# Side-chain swaps in an antibody against ThiS

A protein surface that mixes charged and oily side chains poses a chemical problem: a binder must displace water from the oily parts without leaving buried charges unpaired. Here that surface belonged to the sulfur carrier protein ThiS from Bacillota, and the binder was an antibody Fv.

Target sequence: MIVNGKEKKQETPISLTEFLTREGYDGQRVAVEKNGEIIPRAKHPDIQLSDIDTLEIVHFVGGG

Starting design: VH: QITLKESGPTLVKPTQTLTLTCTFSGFSFNTPLMLMSWIRQPPGKALEWLASISSSDSKLNNPSLKSRLTVTKDTSKNQVVLTMTNMDPVDTATYYCARDVLNIKRRERDDIWGQGTLVTVSS VL: DIQMTQSPSSLSTSVGDRVTITCRASQDVFNGVAWYQQKPGKAPKLLIYAADRLASGVASRFSGSGSGTDFTFTISSLQPEDVATYFCQQDLVEPETFGQGTKLEIK

Predicted structure:
Amino acid sequence: MIVNGKEKKQETPISLTEFLTREGYDGQRVAVEKNGEIIPRAKHPDIQLSDIDTLEIVHFVGGG
Amino acid sequence: QITLKESGPTLVKPTQTLTLTCTFSGFSFNTPLMLMSWIRQPPGKALEWLASISSSDSKLNNPSLKSRLTVTKDTSKNQVVLTMTNMDPVDTATYYCARDVLNIKRRERDDIWGQGTLVTVSS
Amino acid sequence: DIQMTQSPSSLSTSVGDRVTITCRASQDVFNGVAWYQQKPGKAPKLLIYAADRLASGVASRFSGSGSGTDFTFTISSLQPEDVATYFCQQDLVEPETFGQGTKLEIK
Repeated sequence: MIVNGKEKKQETPISLTEFLTREGYDGQRVAVEKNGEIIPRAKHPDIQLSDIDTLEIVHFVGGG
Repeated sequence: QITLKESGPTLVKPTQTLTLTCTFSGFSFNTPLMLMSWIRQPPGKALEWLASISSSDSKLNNPSLKSRLTVTKDTSKNQVVLTMTNMDPVDTATYYCARDVLNIKRRERDDIWGQGTLVTVSS
Repeated sequence: DIQMTQSPSSLSTSVGDRVTITCRASQDVFNGVAWYQQKPGKAPKLLIYAADRLASGVASRFSGSGSGTDFTFTISSLQPEDVATYFCQQDLVEPETFGQGTKLEIK
């Protein structure tokens, strides 16, 4: 799996929300692009990741 | 054929609780990357998102209304239910049920709305 | 909350004219913007998503552009059936928020 341009091995499938927590991200403070698609935050719980995926994770705080 | 239909009372009194049901057909709650949402529109005004429920049962409420809203699903009846407490005349609006599905691989988004139901809040 | 500010609030123009509607987000929303058409008494219909992608079955005269905070919706040649109110939406984060709408009329 490629995360922000760096290889990170993922031996078994993992949910995006579980991955973000494991890697120390606050899921309410990031935007995520999976395989070239920006994923609405409401859909993060439904995303599954595997070792073939490419992620871009950036800091993002919605107003308010 | 995918359909959504909102049902419930069309007139409620201030302070009462509104319960709206979205009954659907032509798809399953297990559809990947699906979001079922409630959105309202006061007459002549902007749309306002109220609440959503995902295929994985993740629930989200508009923070400005959070304590007033409950969204649930009943998979046996193909229904999504919105409950909104302490209704006020400013809550008079058309209430819509909507479904969107994201297909990342095909780079597609499918969006379907019900026809809406007008709810009037008046003494 | 991310506010979506739409301009103009109303527009009256002629059949065949190019129509441009703008939407500004109060912060960077990347490409997380959709555009809807709503005719009187009807539910909104999705026209554009991800800032510039045409929804299935939507006429090619509709288009969108922009990223970040500034977004544009265009009708290349206005048709009589395009009389409606148009809304932008950011759908990146909750609460998903809508512009106040642009009422489009034919002169």

All structures were predicted, and each outcome came from comparing computed interfaces rather than from measurement. Numbering is sequential along each chain, with VH and VL marking the binder's residues.

## VL D to P at position 91

VL D91 only grazed target P40. Applied to this binder, proline was predicted to be highly detrimental to binding. No reliable pose emerged, but proline may have distorted a loop whose next residues met the target.

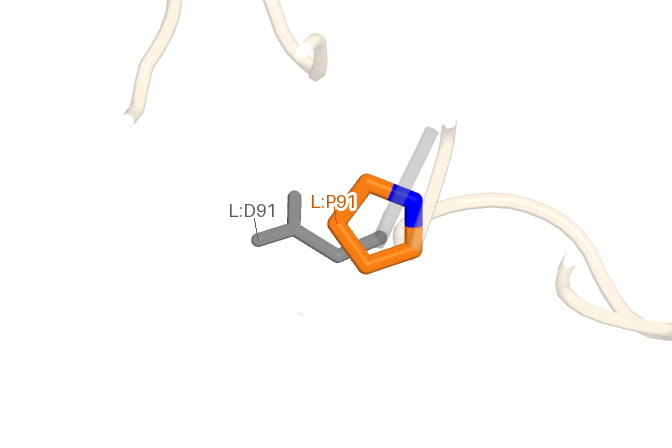
VL D to P at position 91 is overlaid on the earlier pose, old side chain gray and new orange, with no target residue (otherwise blue) near enough to draw. Throughout, dashed lines are the polar contacts of just the one model drawn; some don't hold up in repeat predictions, and the text doesn't count them.

## VL R to Y at position 53 and L to Y at position 92

VL R53 formed a salt bridge with target E37, while VL L92 lay against target F60 and shared a backbone hydrogen bond with target R41. Bearing both tyrosines, the mutant was expected to bind far less strongly. It could not be placed confidently, and lost charge, added bulk or both might have been responsible.

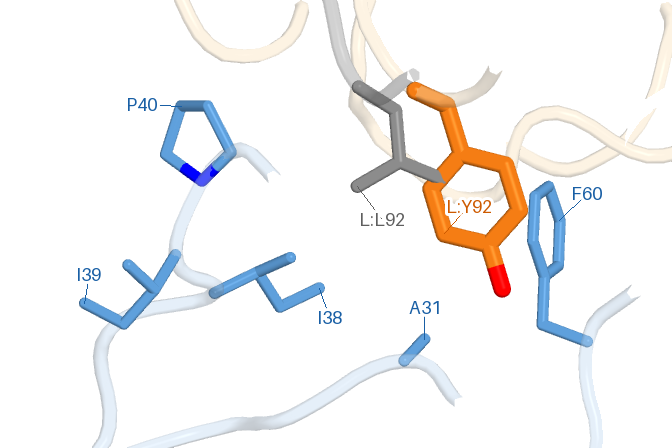
VL L to Y at position 92 is overlaid on the earlier pose near target I38, P40 and F60.

## VH M to K at position 34

VH M34 brushed target K43 and D46. Judged against the best design so far, lysine conferred greatly diminished predicted binding. The pose was uncertain, and the faint original contacts did not explain so large a loss.

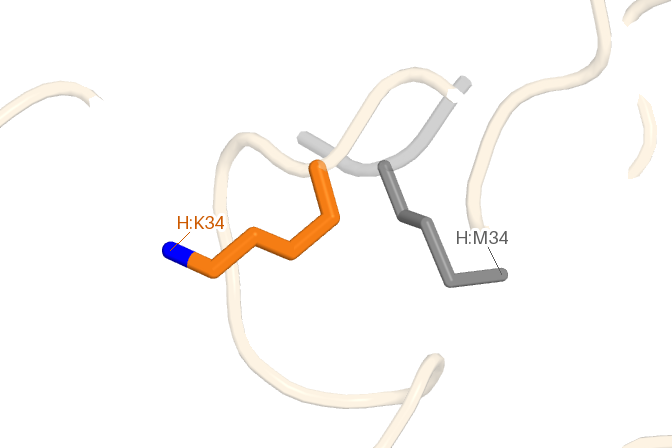
VH M to K at position 34 appears with no target residue in range.

## VL V to D at position 93

VL V93 rested against target R41 and F60. With the best design so far as the baseline, aspartate sharply lowered computed affinity. No dependable pose resulted, but a carboxylate probably made a poor neighbor for the aromatic ring.

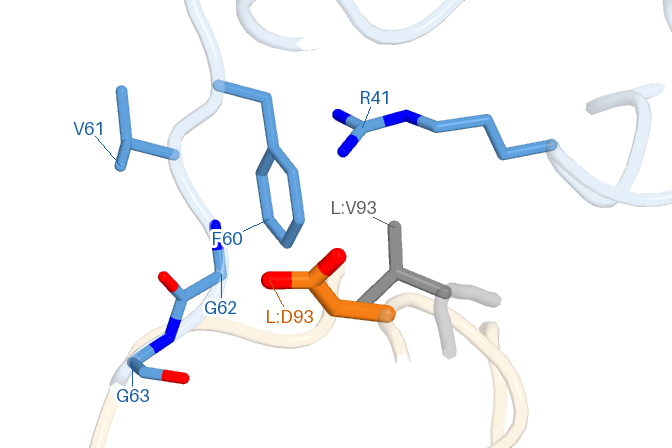
VL V to D at position 93 is overlaid on the earlier pose near target R41 and F60.

## VH L to Q at position 35 and L to E at position 60

Both leucines touched target A42. Together, the swaps were predicted to be very harmful to binding. The complex was unresolved; polar groups may have suited alanine's methyl poorly, though this mutant could not separate the swaps.

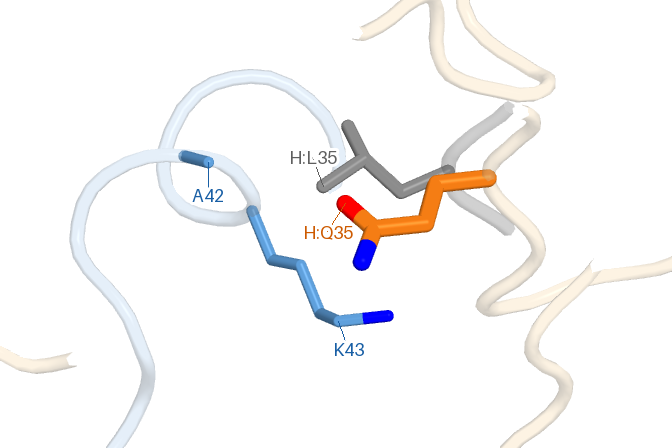
VH L to Q at position 35 is overlaid on the earlier pose near target A42 and K43.

## VH R to L at position 107

VH R107 lay along target E37 and formed a salt bridge with it. Bearing leucine, the binder was modelled as binding much less strongly. Its placement was unreliable, plausibly because leucine could not pair with the acid.

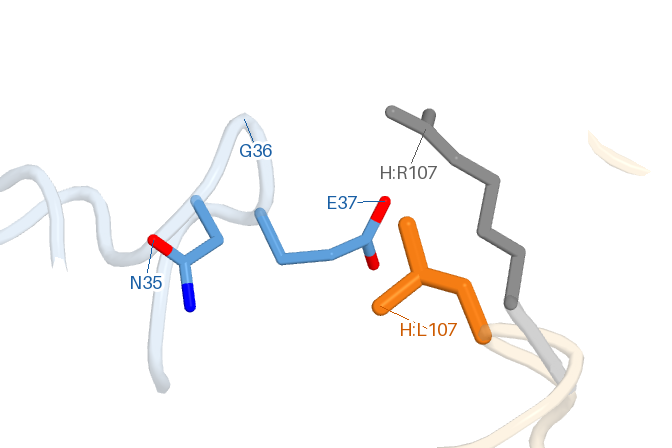
VH R to L at position 107 is overlaid on the earlier pose near target E37.

## VL L to F at position 92

VL L92 contacted target F60 and the backbone of target R41. Against the best design so far, phenylalanine conferred much poorer predicted binding. No clear pose emerged. Together with the earlier tyrosine, this suggested too little room for a ring.

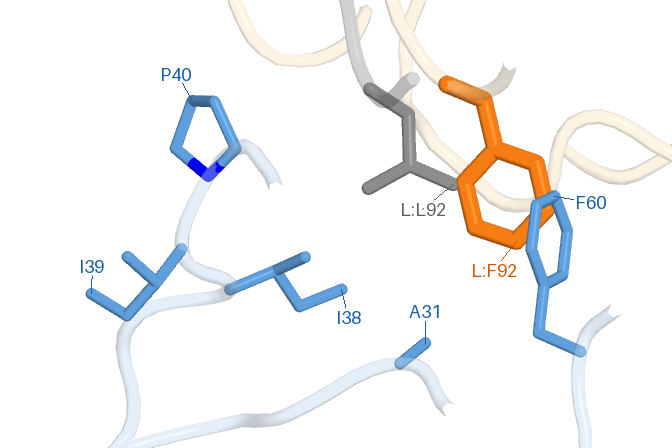
VL L to F at position 92 is overlaid on the earlier pose near target I38, P40 and F60.

## VH L to N at position 33 and VL E to F at position 94

VH L33 touched target D46 and I47 and made a backbone hydrogen bond to target K43, while VL E94 skimmed target R41 and A42. Relative to the best design so far, the pair greatly lowered computed affinity. Without a trustworthy pose, lost leucine packing and crowding by phenylalanine both remained possible causes.

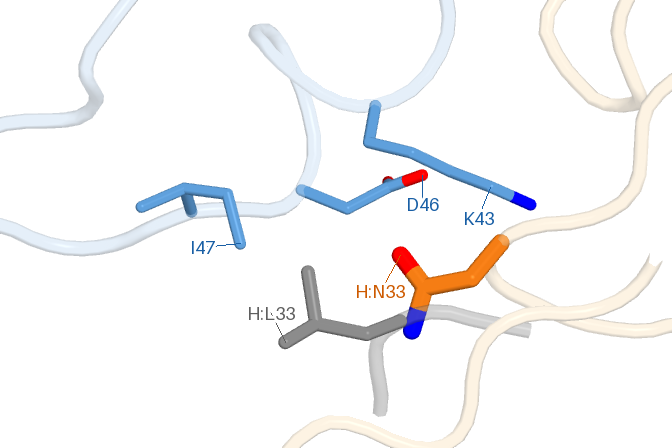
VH L to N at position 33 appears beside target K43, D46 and I47.

## VL F to M at position 30

VL F30 covered target A31, I38 and F60. In this binder, methionine was predicted to be severely detrimental. Its contacts could not be assigned, but a flexible chain probably replaced the broad ring poorly.

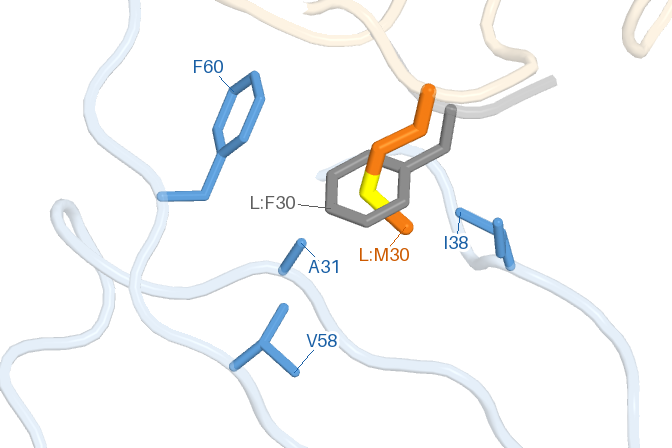
VL F to M at position 30 is overlaid on the earlier pose near target A31, I38 and F60.

## VH R to E at position 107

This swap reversed the charge of VH R107, a partner of target E37. Carrying glutamate, the mutant was expected to bind far more weakly. No pose was convincing, and as with leucine, losing the salt bridge was a likely cause. The start remained the best design so far.

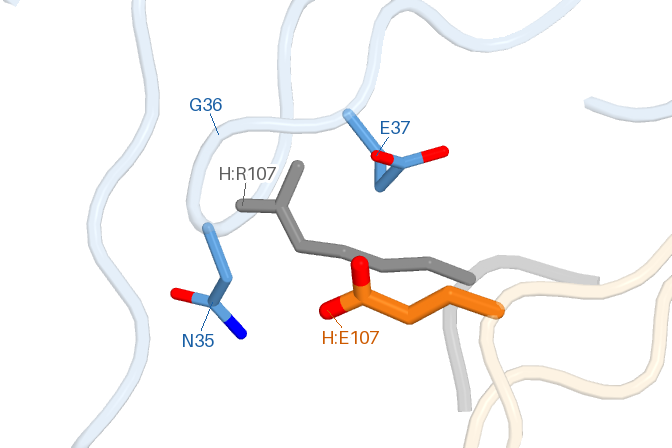
VH R to E at position 107 is overlaid on the earlier pose near target E37.

## VH I to L at position 104

VH I104 sat against target E37 and I39. Judged against the best design so far, leucine conferred improved predicted binding and was kept. It touched the same residues, so the contacts did not explain the gain; its different branching may have fitted better.

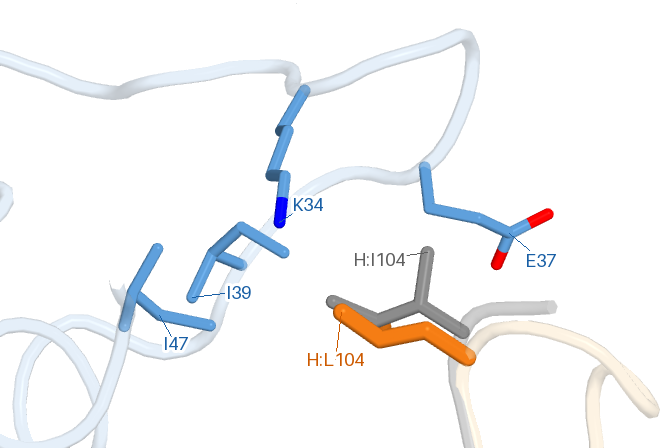
VH I to L at position 104 appears beside target E37 and I39.

## VL G to L at position 32

VL G32 had no lasting contact with the target. With the best design so far as the baseline, leucine raised computed affinity and was carried forward. It reached target I38 and P40, probably covering exposed nonpolar surface, while VL E94 gained a hydrogen bond to the backbone of target A42.

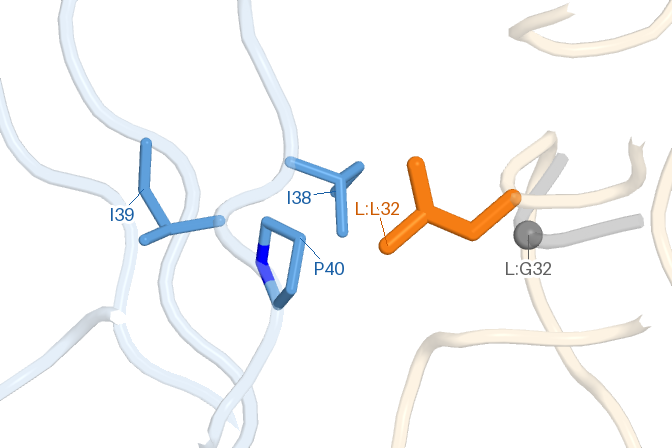
VL G to L at position 32 appears beside target I38, I39 and P40.

## VH L to Q at position 35

VH L35 now only grazed target A42 and K43. Applied alone, glutamine was predicted to be roughly neutral and was not kept. Its contacts were equally faint. This cast suspicion on VH E60 in the earlier pair, although the background had since changed.

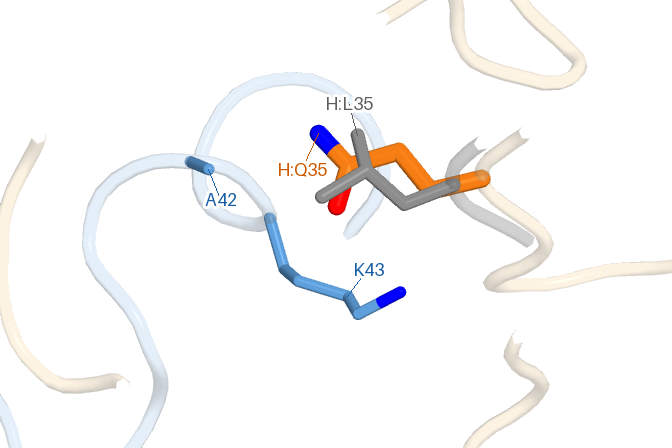
VH L to Q at position 35 appears beside target A42 and K43.

## VL D to M at position 28

VL D28 lightly touched target F60. Bearing methionine, the binder had about the same predicted binding strength, and the swap was dropped. Methionine found no steady partner. VL E94 gained packing and a salt bridge with target R41, without evident net benefit.

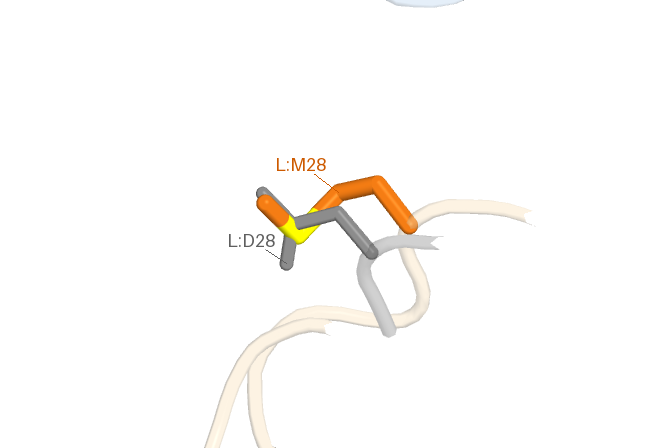
VL D to M at position 28 appears with no target residue in range.

## VL F to V at position 30

VL F30 now spanned target A31, I38, V58 and F60. Compared with the best design so far, valine conferred diminished predicted binding and was rejected. It reached only target I38 and F60; the latter also gained VL D28 as a packing partner but lost VL V93. Like methionine, valine apparently could not match the ring's coverage.

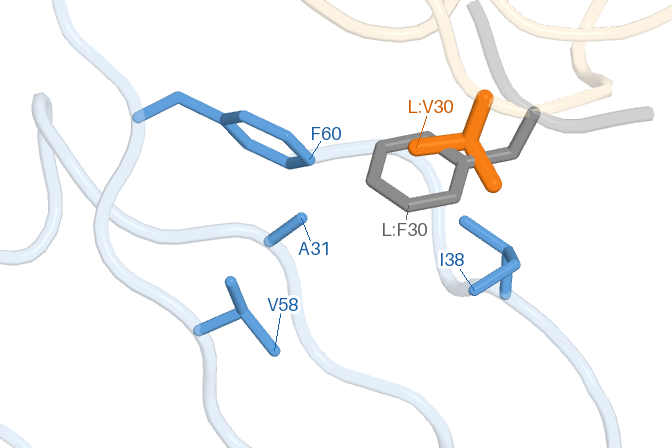
VL F to V at position 30 appears beside target A31, I38, V58 and F60.

## VL V to D at position 93, with VH L104 and VL L32

VL V93 still lay against target R41 and F60. Relative to the best design so far, aspartate lowered modelled affinity and was discarded. It kept touching target R41 and added a salt bridge there, but both it and VL F30 lost their packing with target F60. The ion pair apparently did not repay that loss.

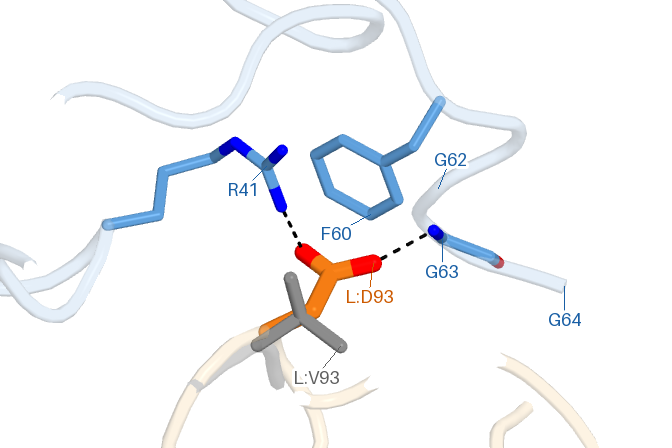
VL V to D at position 93 appears beside target R41 and F60.

## VH M to L at position 34 and VL D to Y at position 91

VH M34 skimmed target K43 and D46, and VL D91 scarcely reached target P40. Applied together, the swaps were predicted to be beneficial, and both were kept. VL Y91 settled against target P40, VH L34 remained marginal, and VH D100 gained a backbone hydrogen bond to target K43. Aromatic rings often pair well with proline, but neither swap was tested alone.

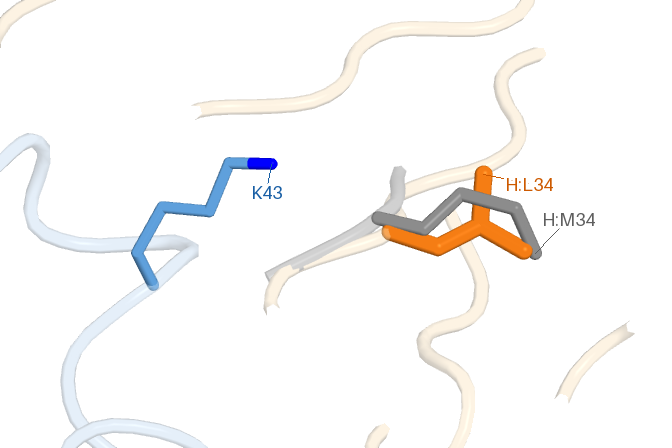
VH M to L at position 34 appears beside target K43.

## What the target wanted

This last mutant was the best overall, with predicted binding far better than the start's. It carried four new residues: VH L34, VH L104, VL L32 and VL Y91.

Final design: VH: QITLKESGPTLVKPTQTLTLTCTFSGFSFNTPLLLMSWIRQPPGKALEWLASISSSDSKLNNPSLKSRLTVTKDTSKNQVVLTMTNMDPVDTATYYCARDVLNLKRRERDDIWGQGTLVTVSS VL: DIQMTQSPSSLSTSVGDRVTITCRASQDVFNLVAWYQQKPGKAPKLLIYAADRLASGVASRFSGSGSGTDFTFTISSLQPEDVATYFCQQYLVEPETFGQGTKLEIK

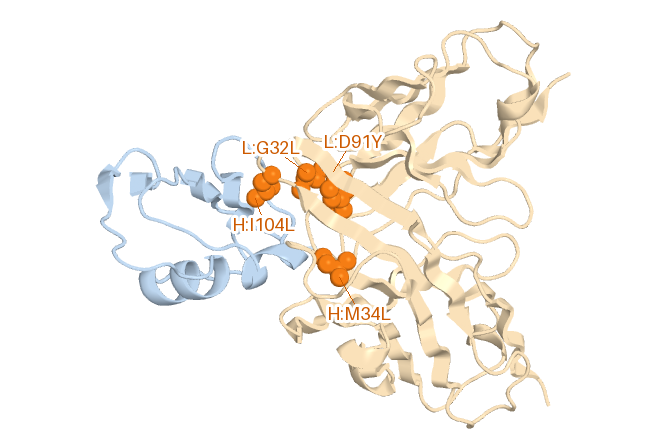
The final complex shows the target in pale blue, the binder in pale orange and the changed side chains as orange spheres.

The predictions favored well-fitted nonpolar contact from VL: a ring at position 30 over target A31, I38 and F60, leucine at 92 and valine at 93 beside target F60, and leucine at 32 over target I38 and P40. Tyrosine at VL 91, tested only alongside VH L34, added to that cover. In VH, the preferred design placed leucines at 104, 33 and 60 against target I39, I47 and A42 respectively, although only position 104 was tested singly.

The predictions also favored keeping arginine at VH 107 opposite target E37. The final model retained salt bridges from VL R53 to target E37 and from VH D100 to target K43, while VH S54 and S56 hydrogen-bonded to target D46.

They argued against removing or reversing the charge at VH 107, losing the ring at VL 30, adding a ring at VL 92, and introducing aspartate at VL 93, proline at VL 91 or lysine at VH 34.